# Mutational analysis of a minibinder against a DUF1572 family protein

The target was a DUF1572 family protein from a Saprospiraceae bacterium, possibly a single domain of it. The site considered here was a mostly helical surface of charged, polar and aromatic residues.

Target sequence: MGKDTHIIQEIVNEFRRRVIHESIQRIKTCLNMVDESKLWFRQNDEVNSIGNLILHLDGNARQWVFSGIGNVPDKRDRSSEFIPDQNITKDKLSFILNNLEDDLENFFSSTELGTLTDKRKVQVFEETGISILIHVIEHFSYHTGQITLLTKLFTGMPTNYYGGLNLDIYE

Starting 82-residue minibinder: SAELEAEIGRAVIGLTRAMFEGNPSRERAEARALRRLGVTREQARRFVAAYYGDELDDEEIERIVDRVMRRVERAERDDDDQ

Here is the predicted structure of the unmutated complex.
């Protein structure tokens, strides 16, 4: 039992690292770089806008983490996440991301998680709590890549996520 | 004084902007300034509401104020964290 608690804690630490400290921050960087006029732009009907991708990430995380693992009622309106909403500004999207960050931190600091090996219903699926955390990590990484690509296409500028660090450093 | 109030207002909004933009260096600088200036929660609420009240509702404004005040509190302990 102590080994299971330690493993769950390490998975949560990795979730916090990947989603909160990496993906959300990279999305904020991209959001800051793009002009307001590009937030809802779609090259064609098969491509989601940066704004819609952010709404989608927020909705997915709240459904999968808070409802799937927590006792929070699922109030997600998934279809609305894919409708452009010109009334939502860059500042509002930034607020949504900051609010999600706070709610995720509060959730993991205040919620008894258990072993997370039992299956529970989320969306239309049955998932273990562990698979939910991994799903959200993968989902954020996937869409952060899309947002990054769109940002570079719109701006022609590097995102500089590593701040000029030399990733080829040898001892 | 009016000058102190204006300085606090600029730093509250500066911290909020830095948080929106993901600029940790500016976040730390603005939070330290607010700590030195003795910002109260009511001052922070007033400035956030004045600046964002047209876009955000009261609950959302309170969330920003919570985040601002936590950053200010953390600024006192930046050398104590592991």
């Amino acid at each position: 039992m102590g080994k299971d608690t330690h493993i769950i804690q390490e998975i949560v630490n990795e979730f916090r690292r990947r989603v909160i400290h990496e993906s959300i921050q990279r999305i904020k960087t991209c959001l800051n770089m793009v002009d307001e006029s590009k937030l809802w732009f779609r090259q064609n009907d098969e491509v989601n806008s940066i704004g819609n991708l952010i709404l989608h990430l927020d909705g997915n995380a709240r459904q999968w983490v808070f409802s799937g693992i927590g006792n929070v009622p699922d109030k997600r309106d998934r279809s609305s996440e894919f409708i452009p909403d010109q009334n939502i500004t860059k500042d509002k999207l930034s607020f949504i991301l900051n609010n999600l960050e706070d709610d995720l931190e509060n959730f993991f600091s205040s919620t008894e998680l258990g072993t997370l090996t039992d299956k529970r219903k989320v969306q239309v699926f049955e998932e273990t709590g562990i698979s939910i955390l991994i799903h959200v990590i993968e989902h954020f990484s996937y869409h952060t890549g899309q947002i990054t690509l769109l940002t570079k296409l719109f701006t022609g500028m590097p995102t500089n996520y590593y701040g000029g660090l030399n990733l080829d450093i040898y001892e | 004084s009016a000058e102190l109030e204006a300085e606090i207002g600029r730093a509250v909004i500066g911290l909020t902007r830095a948080m929106f933009e993901g600029n940790p260096s500016r976040e730390r600088a603005e939070a330290r300034a607010l700590r030195r200036l003795g910002v109260t929660r009511e001052q922070a609420r007033r400035f956030v509401a004045a600046y964002y009240g047209d876009e955000l509702d009261d609950e959302e404004i309170e969330r920003i104020v919570d985040r601002v005040m936590r950053r200010v509190e953390r600024a006192e302990r930046d050398d104590d964290d592991q």

All structures and binding outcomes below were computed, and none was measured experimentally. Each mutant was built on and compared with the baseline, the best design up to that point. Residues belong to the binder unless assigned to the target.

## 1. Phe20 and Leu56

The starting design had no reliable pose, so its contacts were unknown. When phenylalanine 20 to valine (helix 1) and leucine 56 to valine (a loop) were introduced, predicted affinity fell. The mutant also lacked a reliable pose, leaving the loss unexplained.

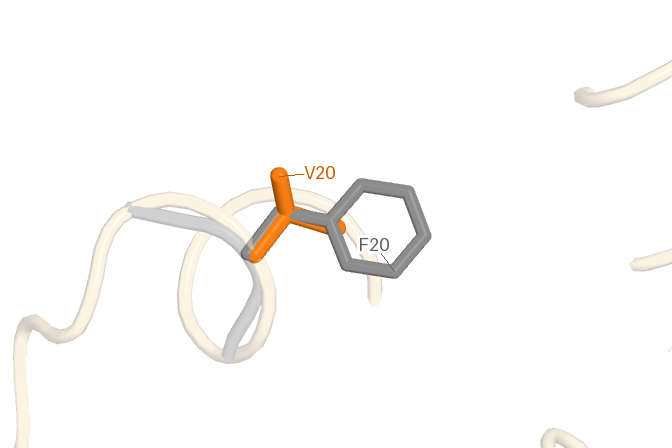
Phenylalanine 20 to valine, with the old binder laid onto the new pose (old side chain gray, new orange; target residues, blue elsewhere, are too distant to draw). Only one of the repeated predictions is pictured each time, with dashes for its possible hydrogen bonds; the text follows the consensus of the predictions, so the two can differ.

## 2. Met19 and Glu60

Again starting from unknown contacts, the binder carrying methionine 19 to leucine (helix 1) and glutamate 60 to leucine (helix 4) was expected to bind less strongly. Its placement remained uncertain, so no structural cause could be assigned.

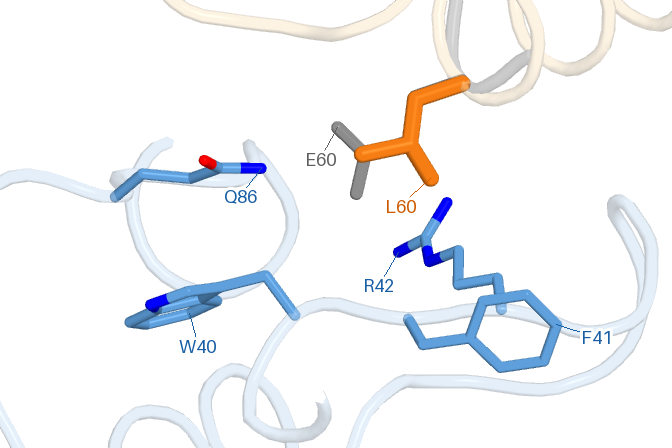
Glutamate 60 to leucine, with the old binder laid onto the new pose, near target Trp40, Phe41, Arg42 and Gln86.

## 3. Phe20, Arg63 and Ile64

Phenylalanine 20 to asparagine was combined with arginine 63 to glutamine and isoleucine 64 to alanine, both in helix 4. Applied to the still unplaced starting design, these mutations were predicted to be highly beneficial for binding, and the mutant became the baseline.

A defined interface emerged. Asn20 hydrogen-bonded to target Asp91 and Asn98 and lay against target Ser94, sharing a backbone hydrogen bond with it. Gln63 and Ala64 rested on target Phe95, and Gln63 hydrogen-bonded to target Asn99. A small amide probably suited the polar patch, and alanine may have made room for the target's ring, although no mutation was isolated.

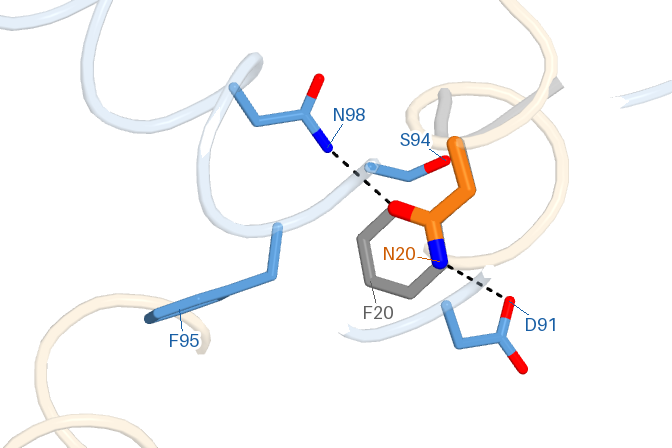
Phenylalanine 20 to asparagine, with target Asp91, Ser94, Phe95 and Asn98.

## 4. Tyr51 and Glu60

The mutations were tyrosine 51 to isoleucine (helix 3) and glutamate 60 to proline. Tyr51 had touched and hydrogen-bonded to target Asp91, while Glu60 had formed a salt bridge with target Lys92 and contacted target Phe95. The pair rendered the binder far less potent in the prediction, and the pose became uncertain. Proline removed the charge and may also have distorted helix 4.

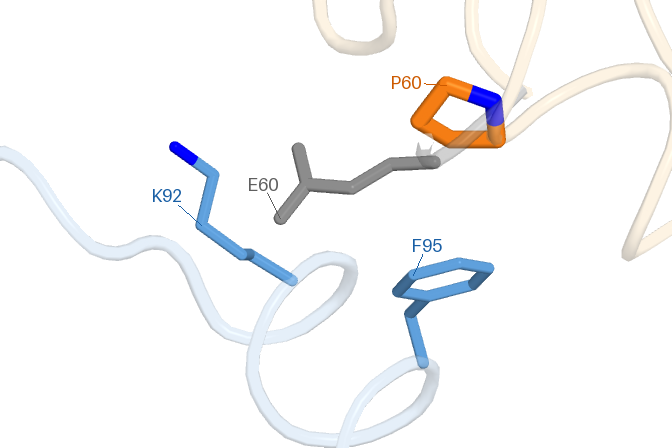
Glutamate 60 to proline, with target Lys92 and Phe95.

## 5. Leu56 and Arg71

Leucine 56 to methionine replaced a residue lying against target Lys92 and Phe95, and arginine 71 to lysine (helix 4) replaced one grazing target Asp102. Versus the baseline, predicted binding was weaker. Met56 kept both partners, but Lys71 made no lasting contact and Asn20 lost its hydrogen bond to target Asp91, suggesting a small shift in fit.

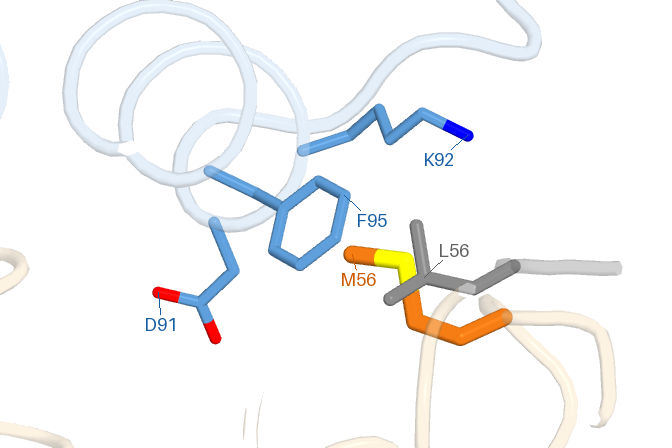
Leucine 56 to methionine, with target Asp91, Lys92 and Phe95.

## 6. Glu55 and Arg67

This mutant carried glutamate 55 to alanine (a loop) and arginine 67 to methionine (helix 4). Glu55 had hydrogen-bonded to target Thr89 but sat near the like-charged target Asp91. Arg67 had touched target Asn98, hydrogen-bonded to target Asn99 and paired with target Asp102. When both were introduced, predicted affinity rose, and the mutant became the baseline.

Ala55 only brushed target Thr89 and Lys92, while Met67 lay across target Phe95, Asn98, Asn99 and Asp102. Reduced repulsion, added nonpolar packing or both apparently outweighed the lost polar bonds, including that of Gln63 to target Asn99.

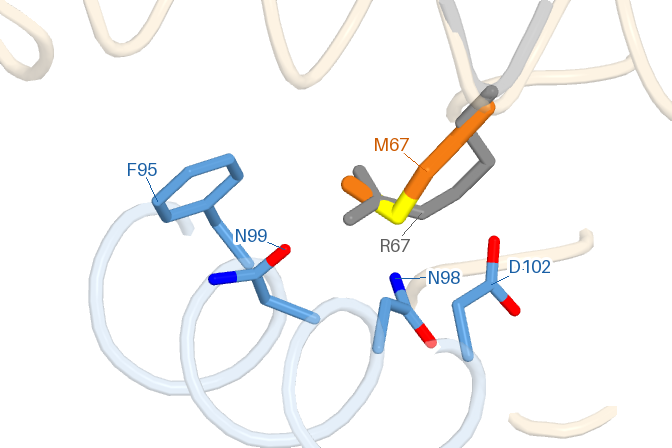
Arginine 67 to methionine, with target Phe95, Asn98, Asn99 and Asp102.

## 7. Pro24 and Asp54

Proline 24 to lysine (helix 2) and aspartate 54 to asparagine (a loop) replaced residues with no persistent target contact. Together they were predicted to benefit binding and were carried forward.

Lys24 formed a salt bridge with target Glu101, despite the nearby positive charge of target Lys28, and Glu21 gained a backbone hydrogen bond to target Asn32. These contacts plausibly explained the gain, although Asn54, still off the interface, could have contributed indirectly.

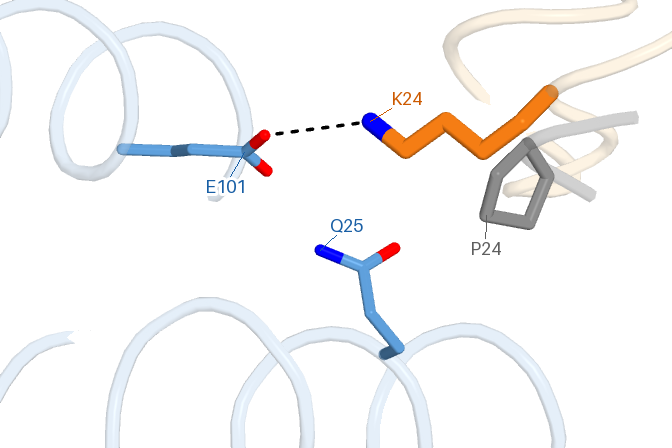
Proline 24 to lysine, with target Gln25 and Glu101.

## 8. Met19, Asn20 and Glu21

Helix 1 received methionine 19 to glutamine, asparagine 20 to tyrosine and glutamate 21 to histidine. Flanking the Asn20 network, backbone hydrogen bonds had joined Met19 to target Lys28 and Asn98, and Glu21 to target Asn32. In the model, the mutations made the binder far less potent and left it without a defined pose. Tyrosine may have been too bulky for the asparagine's niche, but the effects were not separated.

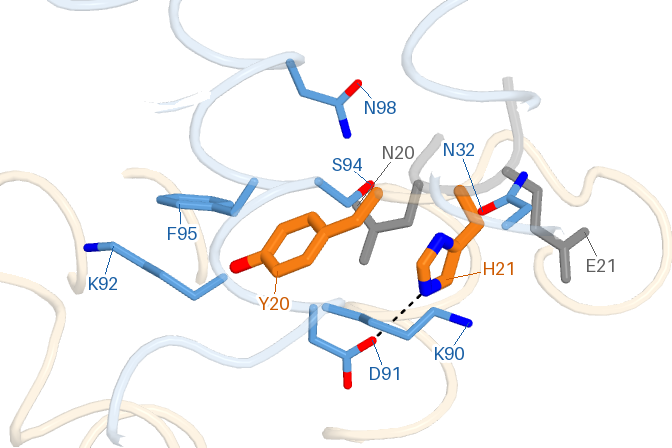
Asparagine 20 to tyrosine and glutamate 21 to histidine, with target residues including Asn32, Asp91, Ser94 and Asn98.

## 9. Gln63 and Met67

Glutamine 63 to asparagine and methionine 67 to serine shortened two side chains that covered target Phe95. Against the baseline, computed binding was weaker.

Asn63 still reached the ring, but Ser67 only hydrogen-bonded to target Asp102. Met19 and Glu21 lost their backbone bonds to target Asn98 and Asn32, respectively. New contacts, including a salt bridge from Arg71 to target Glu101, seemingly could not replace these bonds and the methionine's packing.

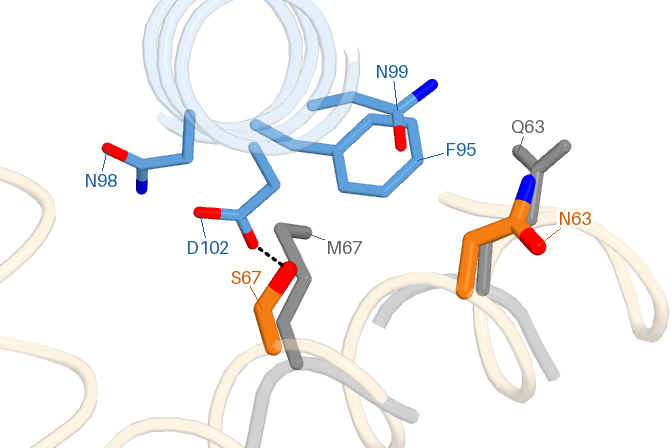
Methionine 67 to serine and glutamine 63 to asparagine, with target Phe95, Asn98, Asn99 and Asp102.

## 10. Ala6, Arg10 and Asp81

Alanine 6 to arginine and arginine 10 to glutamate (helix 1), with aspartate 81 to alanine (helix 4), altered residues outside the interface. When they were introduced, predicted affinity roughly held, presumably because the new side chains did not engage the target either.

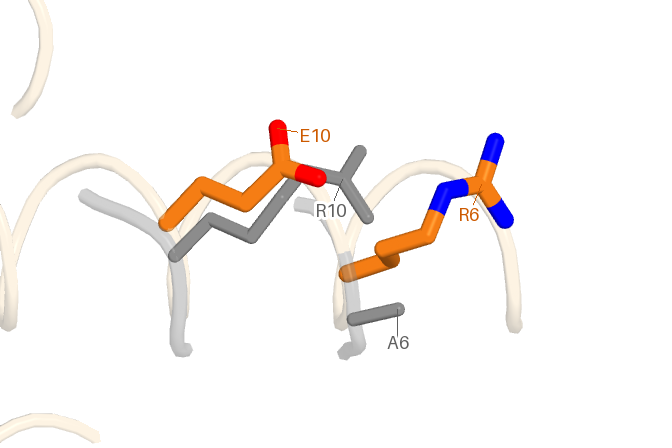
Alanine 6 to arginine and arginine 10 to glutamate, with no target residue close enough to draw.

## 11. Glu21, Tyr51 and Asp79

The mutations were glutamate 21 to glutamine, tyrosine 51 to phenylalanine and aspartate 79 to glutamate (helix 4). Glu21 had contacted target Asn32 and Tyr51 target Asp91, whereas Asp79 had no stable partner. So mutated, the binder was expected to bind about as strongly.

Gln21 kept its backbone bond and packing, Phe51 still rested on target Asp91 without the hydrogen bond, and Glu79 stayed free. Neither the charge at 21 nor the hydroxyl at 51 appeared necessary.

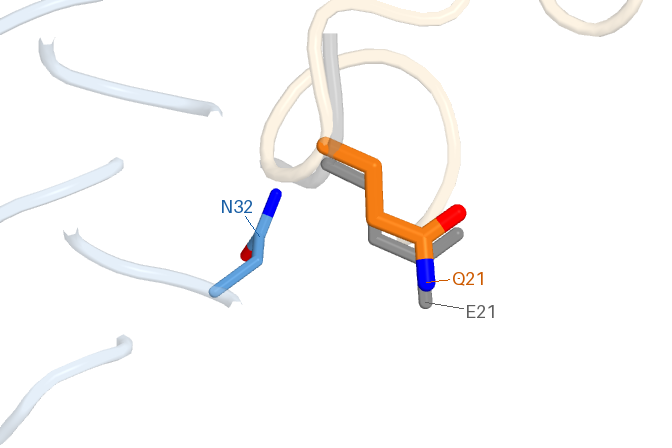
Glutamate 21 to glutamine, with target Asn32.

## 12. Tyr51, Ala55 and Glu60

Tyrosine 51 to alanine, alanine 55 to lysine and glutamate 60 to glutamine changed residues that together faced target Thr89, Asp91, Lys92 and Phe95. Applied to the baseline, they were predicted to be highly detrimental to binding, and no dependable pose remained. Likely contributors were the missing ring, the lost salt bridge and a new positive charge near target Lys92.

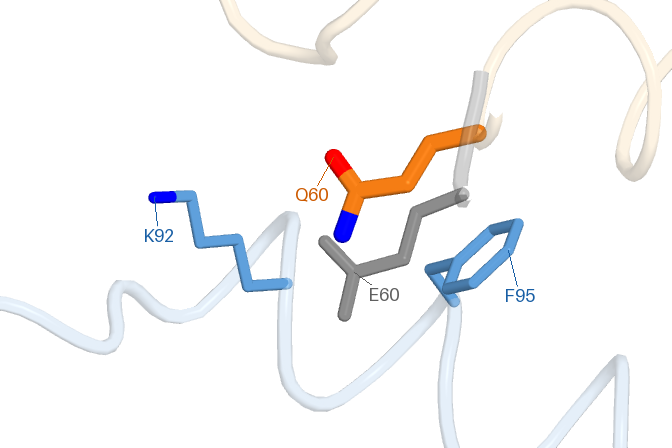
Glutamate 60 to glutamine, with target Lys92 and Phe95.

## 13. Met19, Leu56 and Arg70

This mutant combined methionine 19 to tyrosine, leucine 56 to tryptophan and arginine 70 to asparagine (helix 4). Met19 had made backbone bonds to target Lys28 and Asn98, Leu56 had touched target Lys92 and Phe95, and Arg70 had paired with target Asp102. The mutations were predicted to render the binder far less potent. It could no longer be placed reliably, perhaps because large rings crowded the interface while a salt bridge was removed.

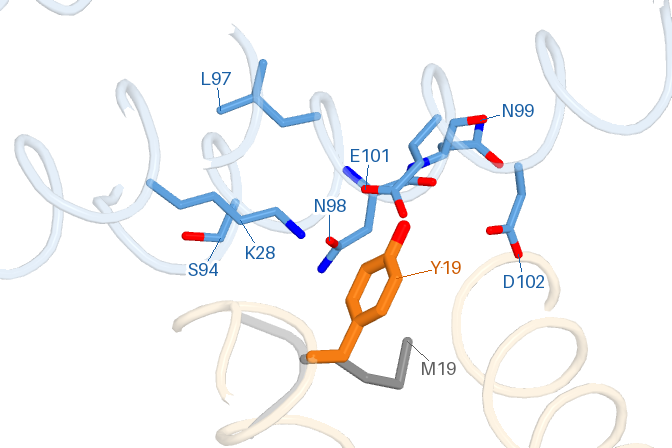
Methionine 19 to tyrosine, laid onto the earlier design's pose, with target residues including Lys28, Leu97, Asn98 and Glu101.

## 14. Asn20, Tyr52 and Ala55

The mutations were asparagine 20 to aspartate, tyrosine 52 to arginine (helix 3) and alanine 55 to arginine. Asn20 had hydrogen-bonded to target Asp91, Tyr52 had lain against target Asp91 and Phe95, and Ala55 had been peripheral. Relative to the baseline, modelled binding was far weaker.

Both arginines formed salt bridges with target Asp91, but Asp20 placed a like charge beside it, and position 52 no longer reached target Phe95. Backbone bonds at Met19 and Glu21 were also lost or rearranged. Repulsion and lost aromatic packing probably outweighed the new ion pairs.

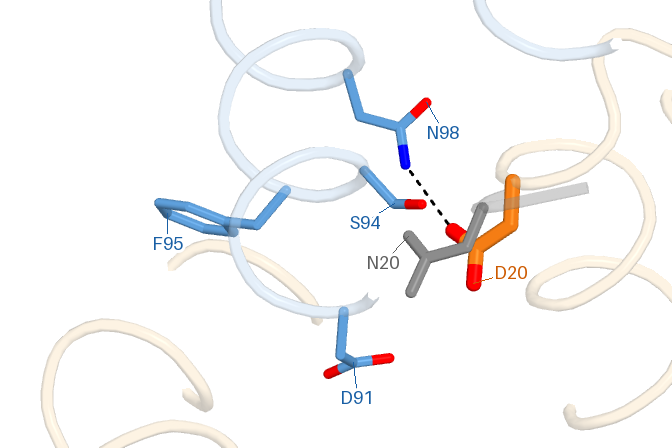
Asparagine 20 to aspartate, with target Asp91, Ser94, Phe95 and Asn98.

## 15. Ala6 and Arg10

Alanine 6 to arginine and arginine 10 to glutamate, both at noncontacting positions, recurred with Asp81 unchanged. With this pair introduced, predicted affinity stayed about level. Neither new residue settled against the target, consistent with mutant 10.

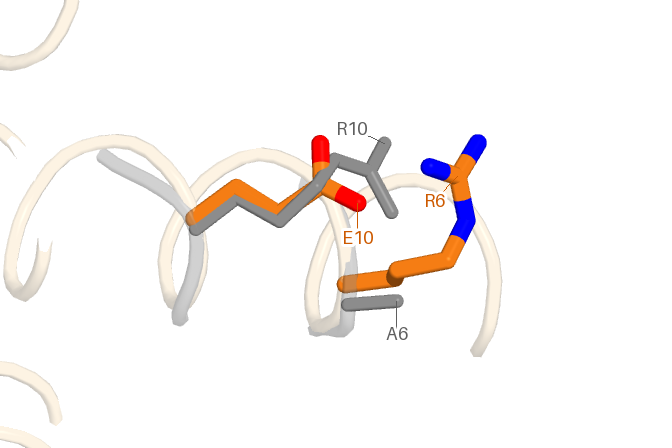
Alanine 6 to arginine and arginine 10 to glutamate, with no target residue within drawing range.

## 16. Asn20, Gly22 and Arg71

Asparagine 20 to aspartate accompanied glycine 22 to alanine (a loop) and arginine 71 to leucine. Asn20 had bonded to target Asp91, Ser94 and Asn98, Gly22 had skimmed target Gln25 and Lys28, and Arg71 in this baseline formed a salt bridge with target Asp102. With these changes, the binder was expected to bind far less strongly, and its pose became uncertain. Aspartate may again have repelled target Asp91, though a stiffer loop or the lost salt bridge could also have mattered.

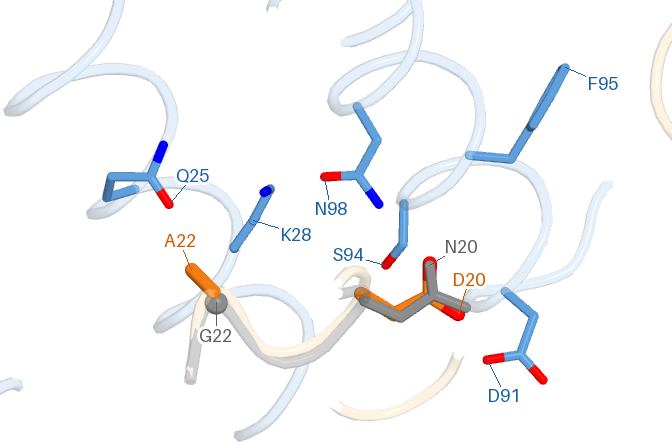
Asparagine 20 to aspartate and glycine 22 to alanine, laid onto the earlier design's pose, with target residues including Gln25, Lys28, Asp91 and Asn98.

## 17. Ser25 and Tyr51

Serine 25 to alanine (helix 2) changed a noncontacting residue, and tyrosine 51 to phenylalanine removed the hydroxyl bonded to target Asp91. The pair was predicted to be roughly neutral for binding.

Ala25 remained free and Phe51 stayed against target Asp91, again suggesting that the ring sufficed. Asn20 gained a backbone bond to target Asn32, while Met19 lost one to target Asn98.

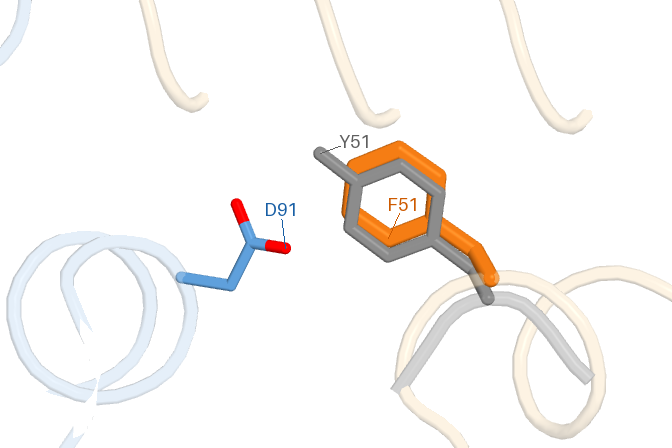
Tyrosine 51 to phenylalanine, with target Asp91.

## Final design and target preferences

The best design was mutant 7, which included the mutations of mutants 3 and 6. It had a confidently modelled interface and was predicted to bind far better than the starting design.

Final sequence: SAELEAEIGRAVIGLTRAMNEGNKSRERAEARALRRLGVTREQARRFVAAYYGNALDDEEIEQAVDMVMRRVERAERDDDDQ

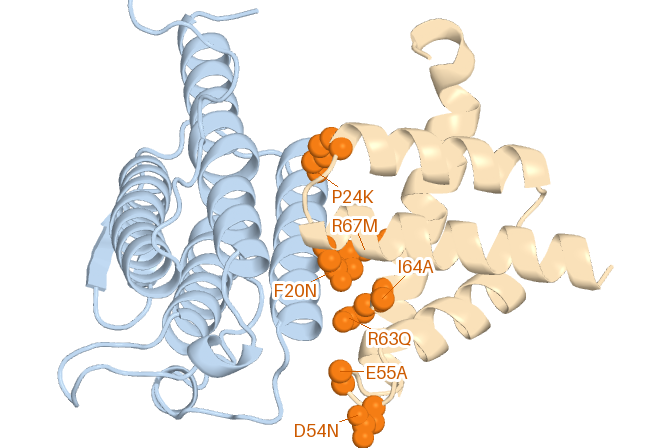
The final complex, with the target pale blue, the binder pale orange and side chains that differ from the start as orange spheres.

The predictions favored a small, neutral amide at position 20, bonding to target Asp91, Ser94 and Asn98, flanked by backbone hydrogen bonds at 19 and 21. They also favored enclosing target Phe95 with aromatic Tyr52, aliphatic Leu56, Gln63, small Ala64 and long, nonpolar Met67, while either tyrosine or phenylalanine served at 51. Complementary charges surrounded this core: Glu60 for target Lys92, Lys24 for target Glu101, and Arg70 and Arg71 for target Asp102. Position 55 fared best as a small, uncharged residue, and positions 6, 10, 25, 79 and 81 tolerated the changes tried.

The predictions disfavored acidic residues near target Asp91, large rings at 19, 20 or 56, proline at 60, a short polar residue at 67, and loss of the aromatic rings at 51 and 52 or of the surrounding salt bridges. Because every mutant carried several mutations, these preferences remained inferences from combinations.